Q: The target is a bacterial HIT domain-containing protein: MKSDPKECLYCQNNDTLHSLMIEIAQLSVSRVFLFKEQTYRGRCLVAYKDHVNDLFELSDEDRNAFMADVARVTRAMDKAFHPEKINYGAYSDKLSHLHFHLAPKYVDGPDYGSTFQMNPGKVYLSEEEYKQLIDAVKAHL

The starting design is a 72-residue minibinder: MKQKIVFEFEDDKFYYFIEEVKVGVDDNEIAYQFYSYNKKTKSFAFQFISKDFEKAKKKAKKFIKRKRKERQ

Folding the sequences together gives this model.
């Protein structure tokens, strides 16, 4: 069943959202976050500004603007972190508000060559480390 | 694009460097990004960004000294 805006952590900007991620910026049609779980170091998330449950619900214009925002973020991540690859994941079975996980992958890093784990729950950083990652992404937006 | 390396240090396991990058709207500002590169795994690790080169260099040297001691 598609999610209700009143139960959506993005729409409500609630404590659950803030426990999972830190907002970096707002772009043309999206909000950009650093995910607090950092197994894939530099992992960001881009959520569409309005409660839309799927990519196909957007007009061509809005969809193209959203994907441009996604690409802008991954280019910033590339300039900041020099990953070997970036994995793009739109897995929203439990929270359908349109978003992409953007997981940078490194040759010696976790899960290179396979799919990234949605919720590894293993790596959390210091406040200063989060700040450095956020500052680096912001600098290239 | 070609990287502009403004500080580097290398030992038997790691290569460390500061990259000078253009940042900000229309690439109108300069910043310095410090990385460690693991020579065995061939992977970069971003450590920090700073707009002040002398501060970046001081932080990099401190980081390198600490990492080398941790490997002892």
């Amino acid at each position: 069943m598609k999610s209700d805006p009143k139960e959506c952590l993005y729409c409500q900007n609630n404590d659950t959202l803030h426990s999972l991620m830190i907002e970096i910026a707002q772009l043309s049609v999206s909000r950009v976050f650093l995910f607090k779980e950092q197994t894939y170091r530099g992992r960001c998330l881009v959520a569409y500004k309005d409660h839309v449950n799927d990519l196909f619900e957007l007009s061509d214009e809005d969809r193209n603007a959203f994907m441009a925002d996604v690409a802008r973020v991954t280019r910033a991540m590339d300039k900041a972190f020099h990953p070997e690859k970036i994995n793009y994941g739109a897995y929203s079975d439990k929270l359908s508000h349109l978003h992409f996980h953007l997981a940078p992958k490194y040759v010696d890093g976790p899960d290179y060559g396979s799919t990234f784990q949605m919720n590894p729950g293993k790596v959390y950083l210091s406040e200063e480390e989060y700040k450095q990652l956020i500052d680096a992404v912001k600098a290239h937006l | 694009m070609k990287q502009k390396i403004v500080f580097e240090f290398e030992d038997d396991k790691f290569y460390y460097f500061i990259e000078e990058v253009k940042v900000g709207v229309d690439d109108n500002e300069i910043a310095y990004q410090f990385y460690s590169y693991n020579k065995k795994t061939k992977s970069f690790a971003f450590q920090f960004i700073s707009k002040d080169f002398e501060k970046a260099k001081k932080k990099a040297k401190k980081f390198i000294k600490r990492k080398r001691k941790e490997r002892q």

Where do they meet?

A: The binder's strands lie against the target's helical residues K79 to F81, neighboring H82, and a helix spanning Q132 to H140. A binder loop reaches target D108. None of these binders has been made or tested, so all structures and binding effects are predictions. Each step is compared with the baseline, the best design so far.

Q: Binder V23, in strand 2, rests against target A139. Would V23I strengthen the grip?

A: No, predicted binding stays roughly where it was, and the start remains the baseline. Isoleucine meets the same alanine, so its extra carbon seems to add little.

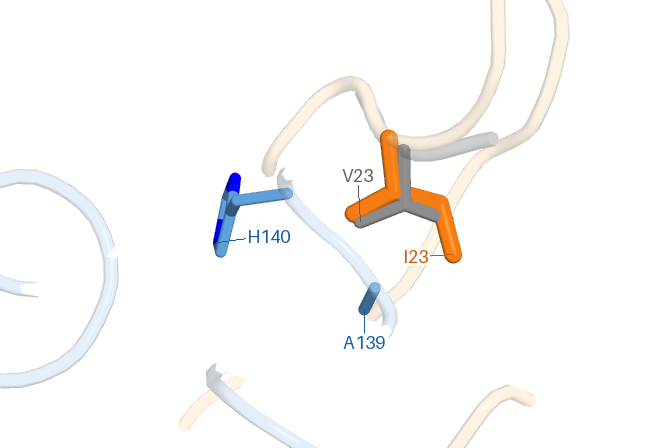
V23I beside target A139 and H140, with the old side chain gray, the new one orange and target residues blue. Each close-up shows one of several predicted models, with close polar atoms joined by dashes; the text follows the consensus of the predictions, so the two can differ.

Q: Binder A45, in strand 4, has no lasting target contact. Is the binder worse after A45W?

A: No, it is predicted to bind better, and A45W joins the baseline. Tryptophan only grazes target R41 and D108, but its large ring may cover surface that alanine cannot reach.

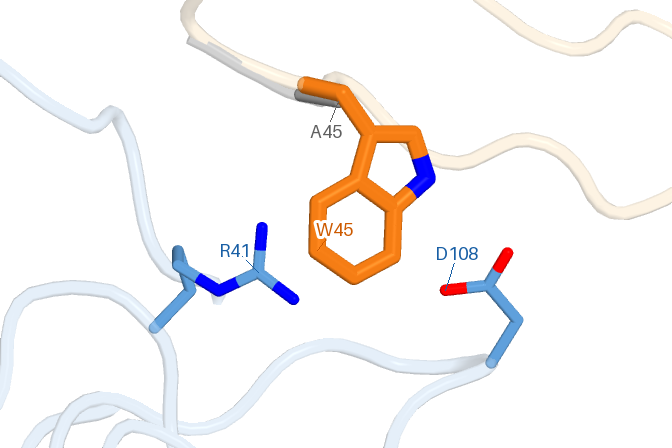
A45W with target R41 and D108.

Q: Binder Q33, in strand 3, hydrogen-bonds to the target's K79 backbone and H140, while V23 touches target A139. What happens with V23I+Q33V?

A: Predicted binding deteriorates sharply, and the pair is dropped. The binder can no longer be placed reliably. Since V23I alone is neutral earlier, suspicion falls on Q33V, whose side chain cannot form hydrogen bonds.

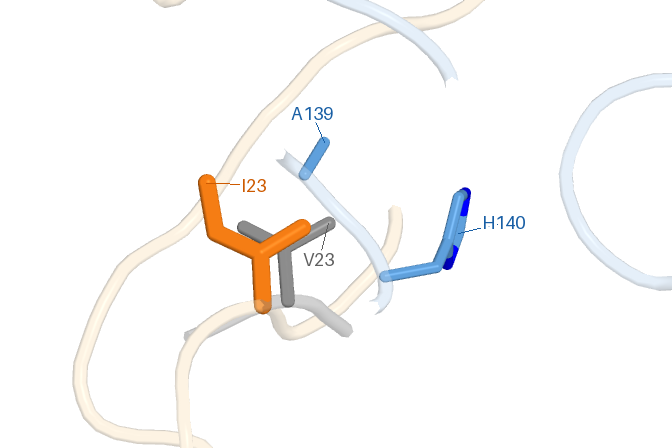
The V23I swap with target A139 and H140.

Q: Binder loop residue F44 lies against target H82. How would binding shift with V23I+F44V, again changing the valine beside target A139?

A: It would probably not shift, so the baseline stands. Both new side chains keep their partners, and binder S43 gains a hydrogen bond to the target's V107 backbone. Position 44 apparently can do without a ring.

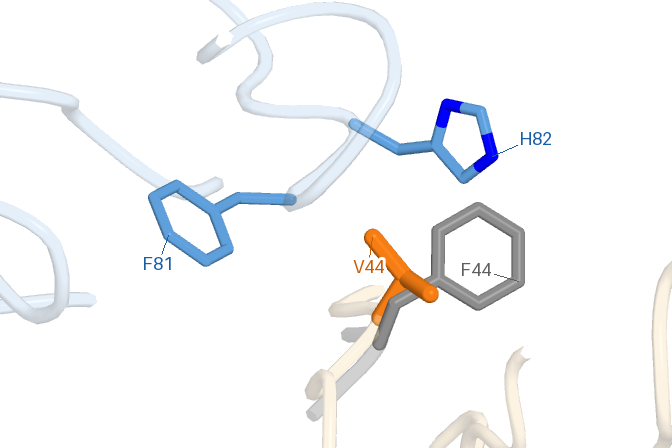
The F44V swap with target F81 and H82.

Q: Neither binder D27, in a loop, nor Y37, in strand 3, touches the target consistently. Explain briefly how D27E+Y37K changes binding.

A: It boosts predicted binding greatly, and both swaps carry forward. E27 forms a salt bridge with target K79, plausibly because glutamate reaches farther than aspartate. K37 finds no stable partner, while the backbones of binder K42 and S43 gain hydrogen bonds to target D108. The swaps arrive together, so neither takes sole credit.

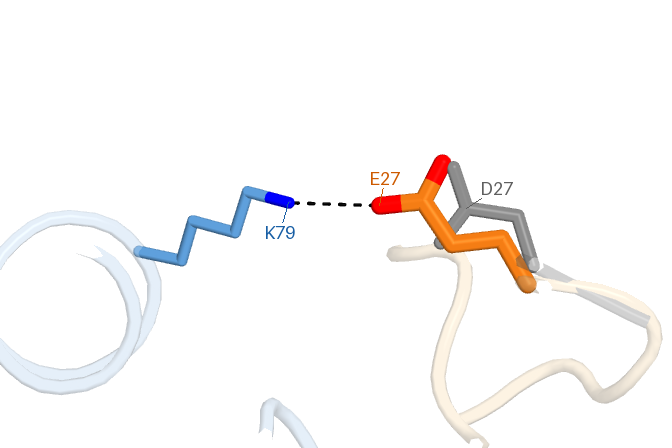
The D27E swap with target K79.

Q: Binder W45 now leans on target Y106. Would W45K strengthen the grip?

A: No, it weakens the predicted grip, so tryptophan stays. Lysine lies against target R41, bringing positive charges together. Binder F46 gains a backbone hydrogen bond to that arginine, but the K42 and S43 backbones lose theirs to target D108. Repulsion and the missing aromatic contact are plausible causes.

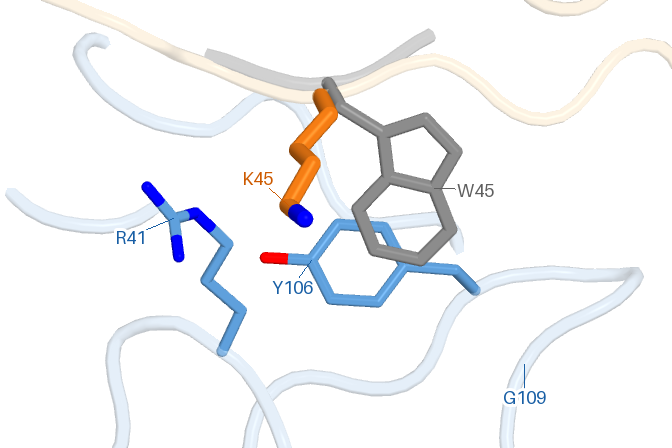
W45K with target R41, Y106 and G109.

Q: M1, at the binder's N-terminus, has no regular target partner. Is the binder worse after M1I?

A: Yes, it is predicted to bind worse, and methionine stays. Isoleucine has no regular partner either, so the contacts do not explain this result.

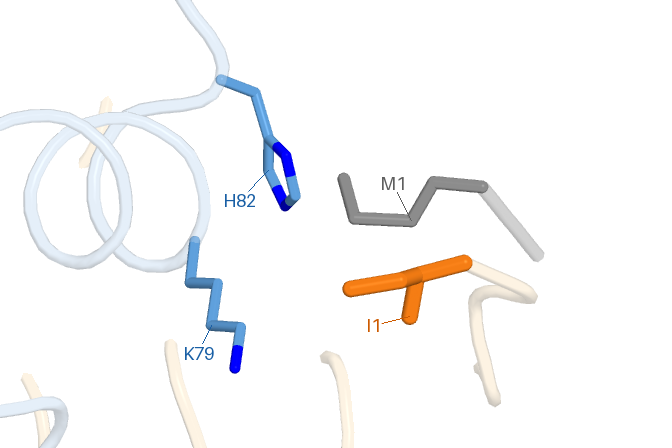
M1I with target K79 and H82.

Q: What happens when the binder carries F44R, replacing the ring against target H82?

A: Binding probably stays level, and the baseline holds. Arginine still contacts H82, perhaps through its long hydrocarbon stem. Binder Y35 gains contact with target A80 and F81, and binder N38 hydrogen-bonds to target D108. These gains may offset the loss of the K42 and S43 backbone bonds to that aspartate.

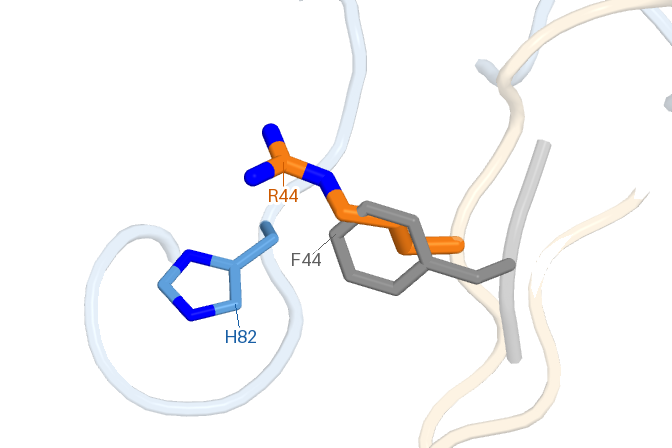
F44R with target H82.

Q: Binder Y35, in strand 3, hydrogen-bonds to the target's A80 backbone and to H82, which it also presses against. How would binding shift with Y35R?

A: It would likely weaken severely, so tyrosine stays. No dependable bound arrangement emerges. Arginine can donate hydrogen bonds, but it probably cannot reproduce the fit of a rigid ring tipped with a hydroxyl.

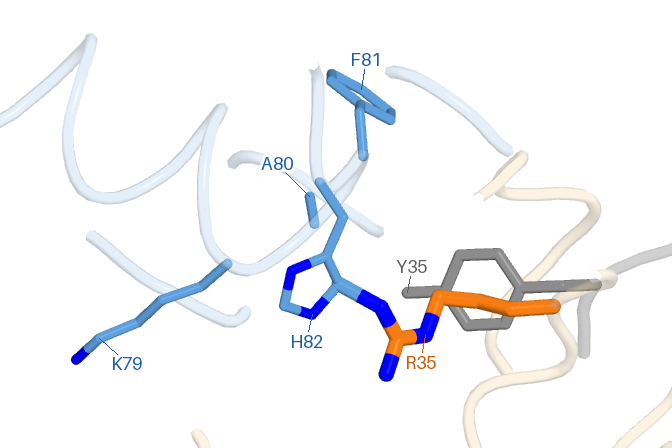
Y35R with target K79, A80, F81 and H82.

Q: Binder E27 pairs with target K79. Binder loop residue S43 nestles against target D108, hydrogen-bonding to it and to the V107 and D108 backbones. How does E27K+S43V change binding?

A: It erodes predicted binding heavily, and neither swap is kept. K27 loses the salt bridge and bonds to the target's H140 backbone, while V43 only brushes D108. Binder T41 and K42 also lose hold of target D108, and W45 leaves target Y106. Both the charge reversal and the missing hydroxyl could contribute.

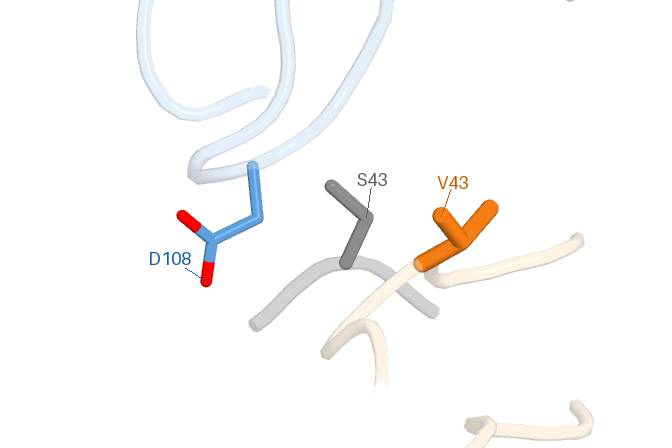
The S43V swap near target D108, with the old binder laid onto the new pose.

Q: Binder loop residue Q3 hydrogen-bonds to target H82, which F44 also touches. Would Q3M+F44V strengthen the grip?

A: No, the predicted grip weakens, and the pair is dropped. Both new residues touch H82, but position 3 loses its hydrogen bond. Binder Y35 gains contact with target A80 and F81, while the K42 and S43 backbones release target D108. F44V is tolerated in an earlier pair, which points tentatively to Q3M, though the baseline has since changed.

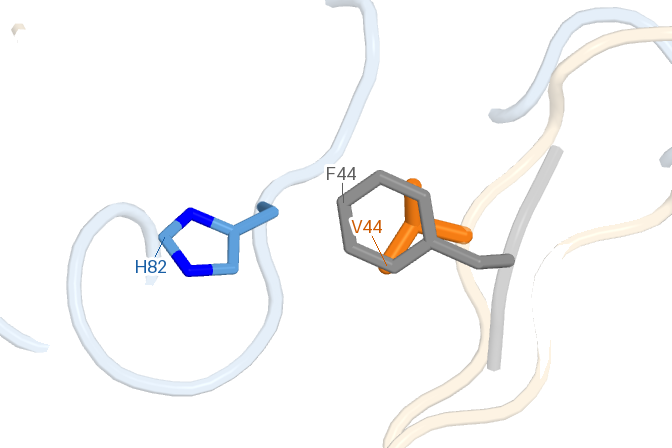
The F44V swap with target H82.

Q: Binder loop residue G24 shares a backbone-to-backbone hydrogen bond with target A139. Is the binder worse after G24M?

A: Yes, it is expected to bind worse, so glycine stays. That bond survives, but binder E27 loses target K79, and the K42 and S43 backbones lose target D108. New contacts, from binder Y35 to target A80 and F81 and from binder N38 to D108, seem not to compensate. A bulky side chain may reshape the loop that carries E27.

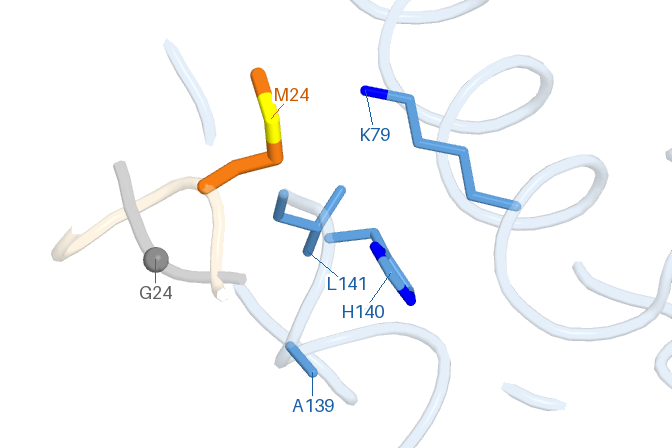
G24M with target K79, A139, H140 and L141.

Q: Binder E19, in strand 2, hydrogen-bonds to target H82. What happens with E19Q?

A: Binding probably deteriorates a great deal, and glutamate stays. Glutamine keeps the hydrogen bond, while the binder's K42 and S43 backbones lose target D108. That loss is tolerated with F44R, so the contacts explain little. A negatively charged partner may suit the histidine better than a neutral amide.

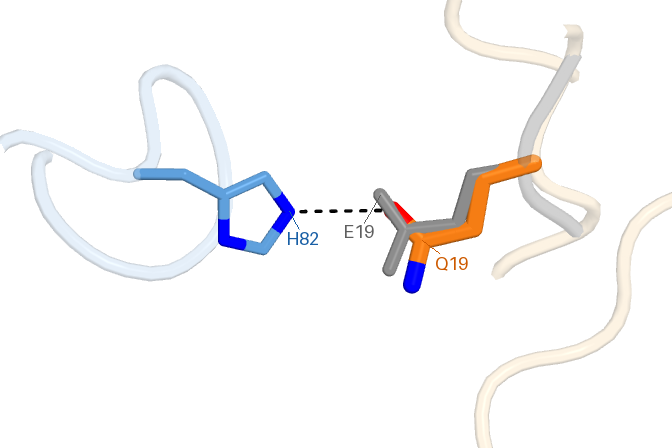
E19Q with target H82.

Q: Binder V23 and F44 touch target A139 and H82, respectively. How would binding shift with V23R+F44L?

A: It would likely weaken drastically, and the baseline stands. The complex is too uncertain to assign contacts. Since position 44 tolerates arginine and, in one pair, valine, the likelier cause is V23R, which puts a long, charged side chain at a small nonpolar contact. Neither swap appears alone, however.

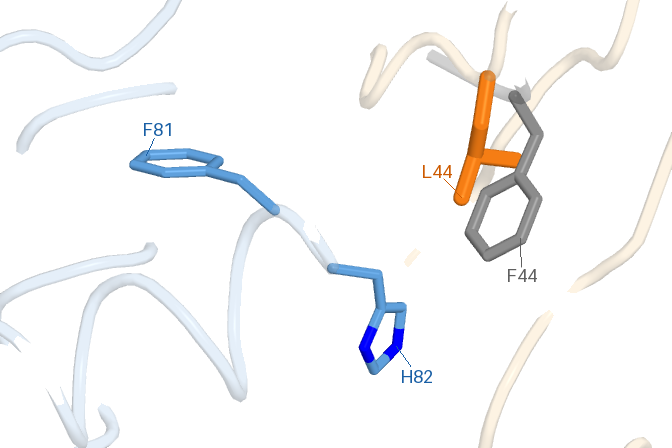
The F44L swap with target F81 and H82.

Q: Binder loop residue T41 sits against target D108. Explain briefly how T41K changes binding.

A: It boosts predicted binding, and T41K enters the baseline. Lysine keeps the same contact. No salt bridge appears, but a positive charge near the aspartate may still be favorable.

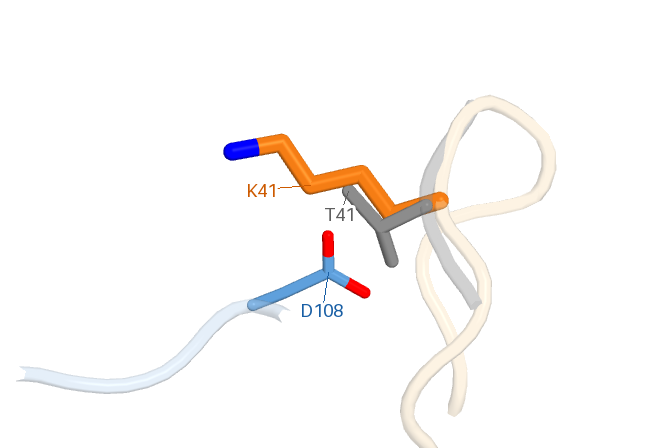
T41K with target D108.

Q: Binder Q33 bonds to the target's K79 backbone and H140, and binder K41 touches target D108. Would Q33I+K41R strengthen the grip?

A: No, the predicted grip is far weaker, and both swaps are dropped. R41 still meets D108, but I33 only skims target A80 and H140. Binder S43 gains target Y106 while losing part of its hold on D108, and binder Q3 no longer nestles against target H82. As with the pair containing Q33V, the loss of glutamine's hydrogen bonds is the likely cause, though it is not isolated.

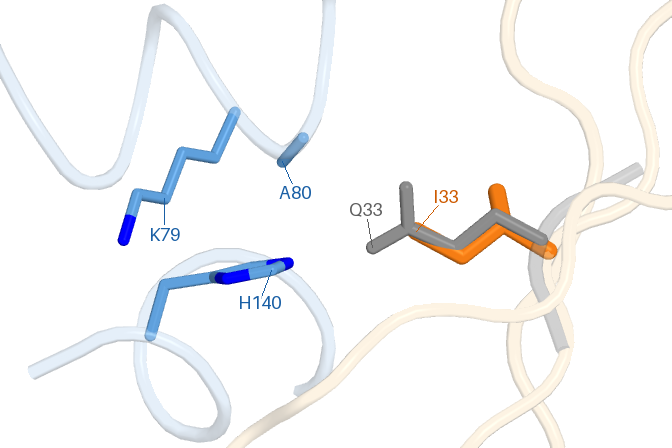
The Q33I swap with target K79, A80 and H140.

Q: Binder S43 hydrogen-bonds with target V107 and D108. Is the binder worse after S43E?

A: Yes, it is predicted to bind far worse, so serine stays. Glutamate touches target Y106 and D108 and bonds to the D108 and G109 backbones, but brings its negative charge close to the aspartate. Binder W45 trades target G109 for R41, and binder Q3 loosens against target H82. Together with the pair containing S43V, this suggests that the spot suits a small, uncharged hydrogen-bond donor.

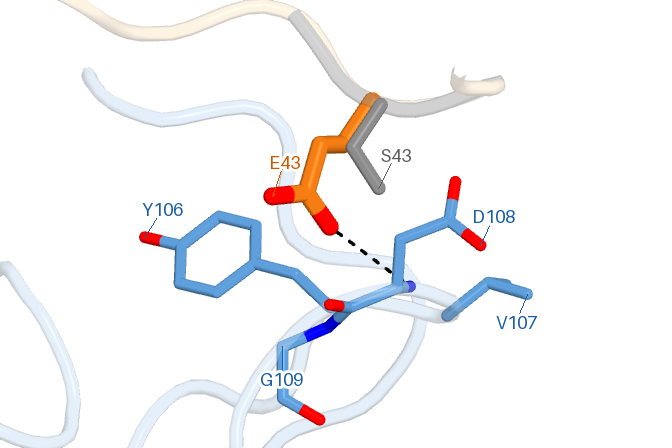
S43E with target Y106, V107, D108 and G109.

Q: What happens with Y35A, which removes the binder ring that bridges target A80 and H82?

A: Predicted binding deteriorates steeply, and tyrosine is retained. Alanine makes no lasting contact, binder Q3 loses target H82, and binder W45 loses target G109. With both arginine and alanine faring badly, tyrosine's combination of shape and hydrogen bonding appears important.

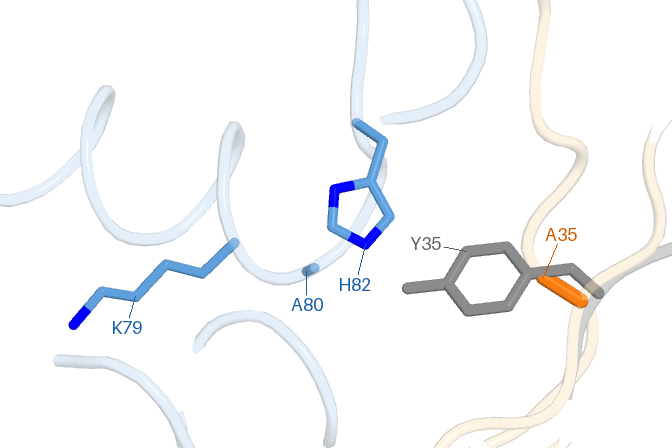
Y35A with target K79, A80 and H82.

Q: Binder I49, in strand 4, lies against target D135 and A136, and its backbone bonds to target Q132. How would binding shift with I49F?

A: It would probably not shift, so isoleucine stays. Phenylalanine keeps those contacts and reaches target A139, while binder V23 adds target H140. There seems to be room for a ring, but little reward for it.

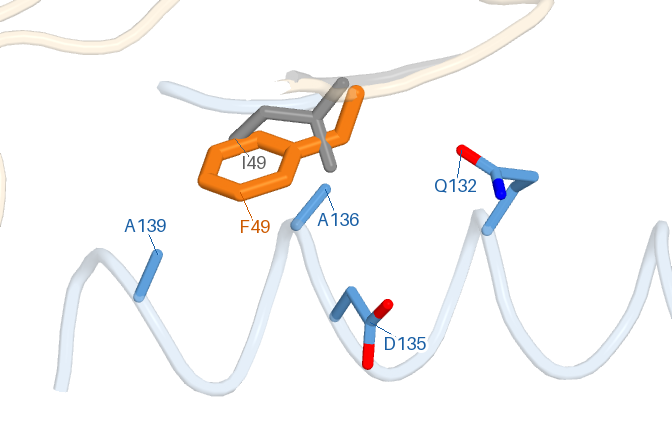
I49F with target Q132, D135, A136 and A139.

Q: Which design ranks best overall?

A: The one carrying D27E+Y37K+T41K+A45W, which is predicted to bind far better than the start and has a confidently modelled interface. Its sequence is: MKQKIVFEFEDDKFYYFIEEVKVGVDENEIAYQFYSKNKKKKSFWFQFISKDFEKAKKKAKKFIKRKRKERQ

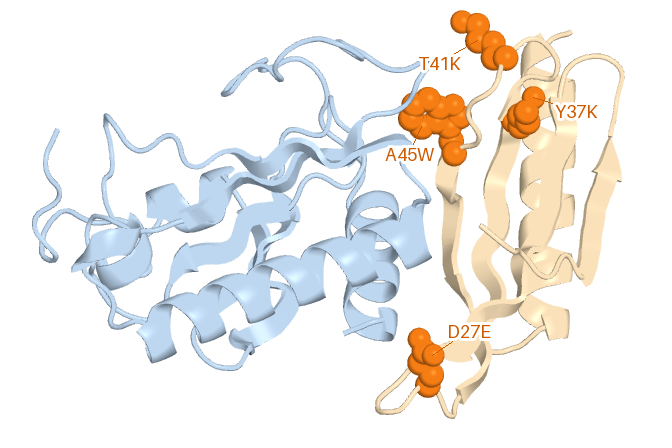
The whole final complex, with the target pale blue, the binder pale orange and side chains that differ from the start as orange spheres.

Q: What does this target want from a binder?

A: Around target K79, A80, H82 and H140, the predictions favor well-placed polar partners: tyrosine at binder position 35, glutamate at 19, and probably glutamine at 33 and 3. They also favor E27, within reach of target K79, accompanied by K37.

At the target's Y106 to G109 loop, they favor lysine at binder position 41, a small serine at 43 and a broad tryptophan at 45. Along the target's Q132 to H140 helix, the best design uses glycine at 24 and nonpolar side chains at 21, 23, 46, 48 and 49, although 21, 46 and 48 are never varied. Positions 44 and 49 look tolerant.

The predictions argue against like charges beside target R41, D108 and perhaps K79, against bulk at binder position 24, and probably against arginine at 23. They also disfavor trading the binder's hydrogen-bonding side chains for nonpolar ones.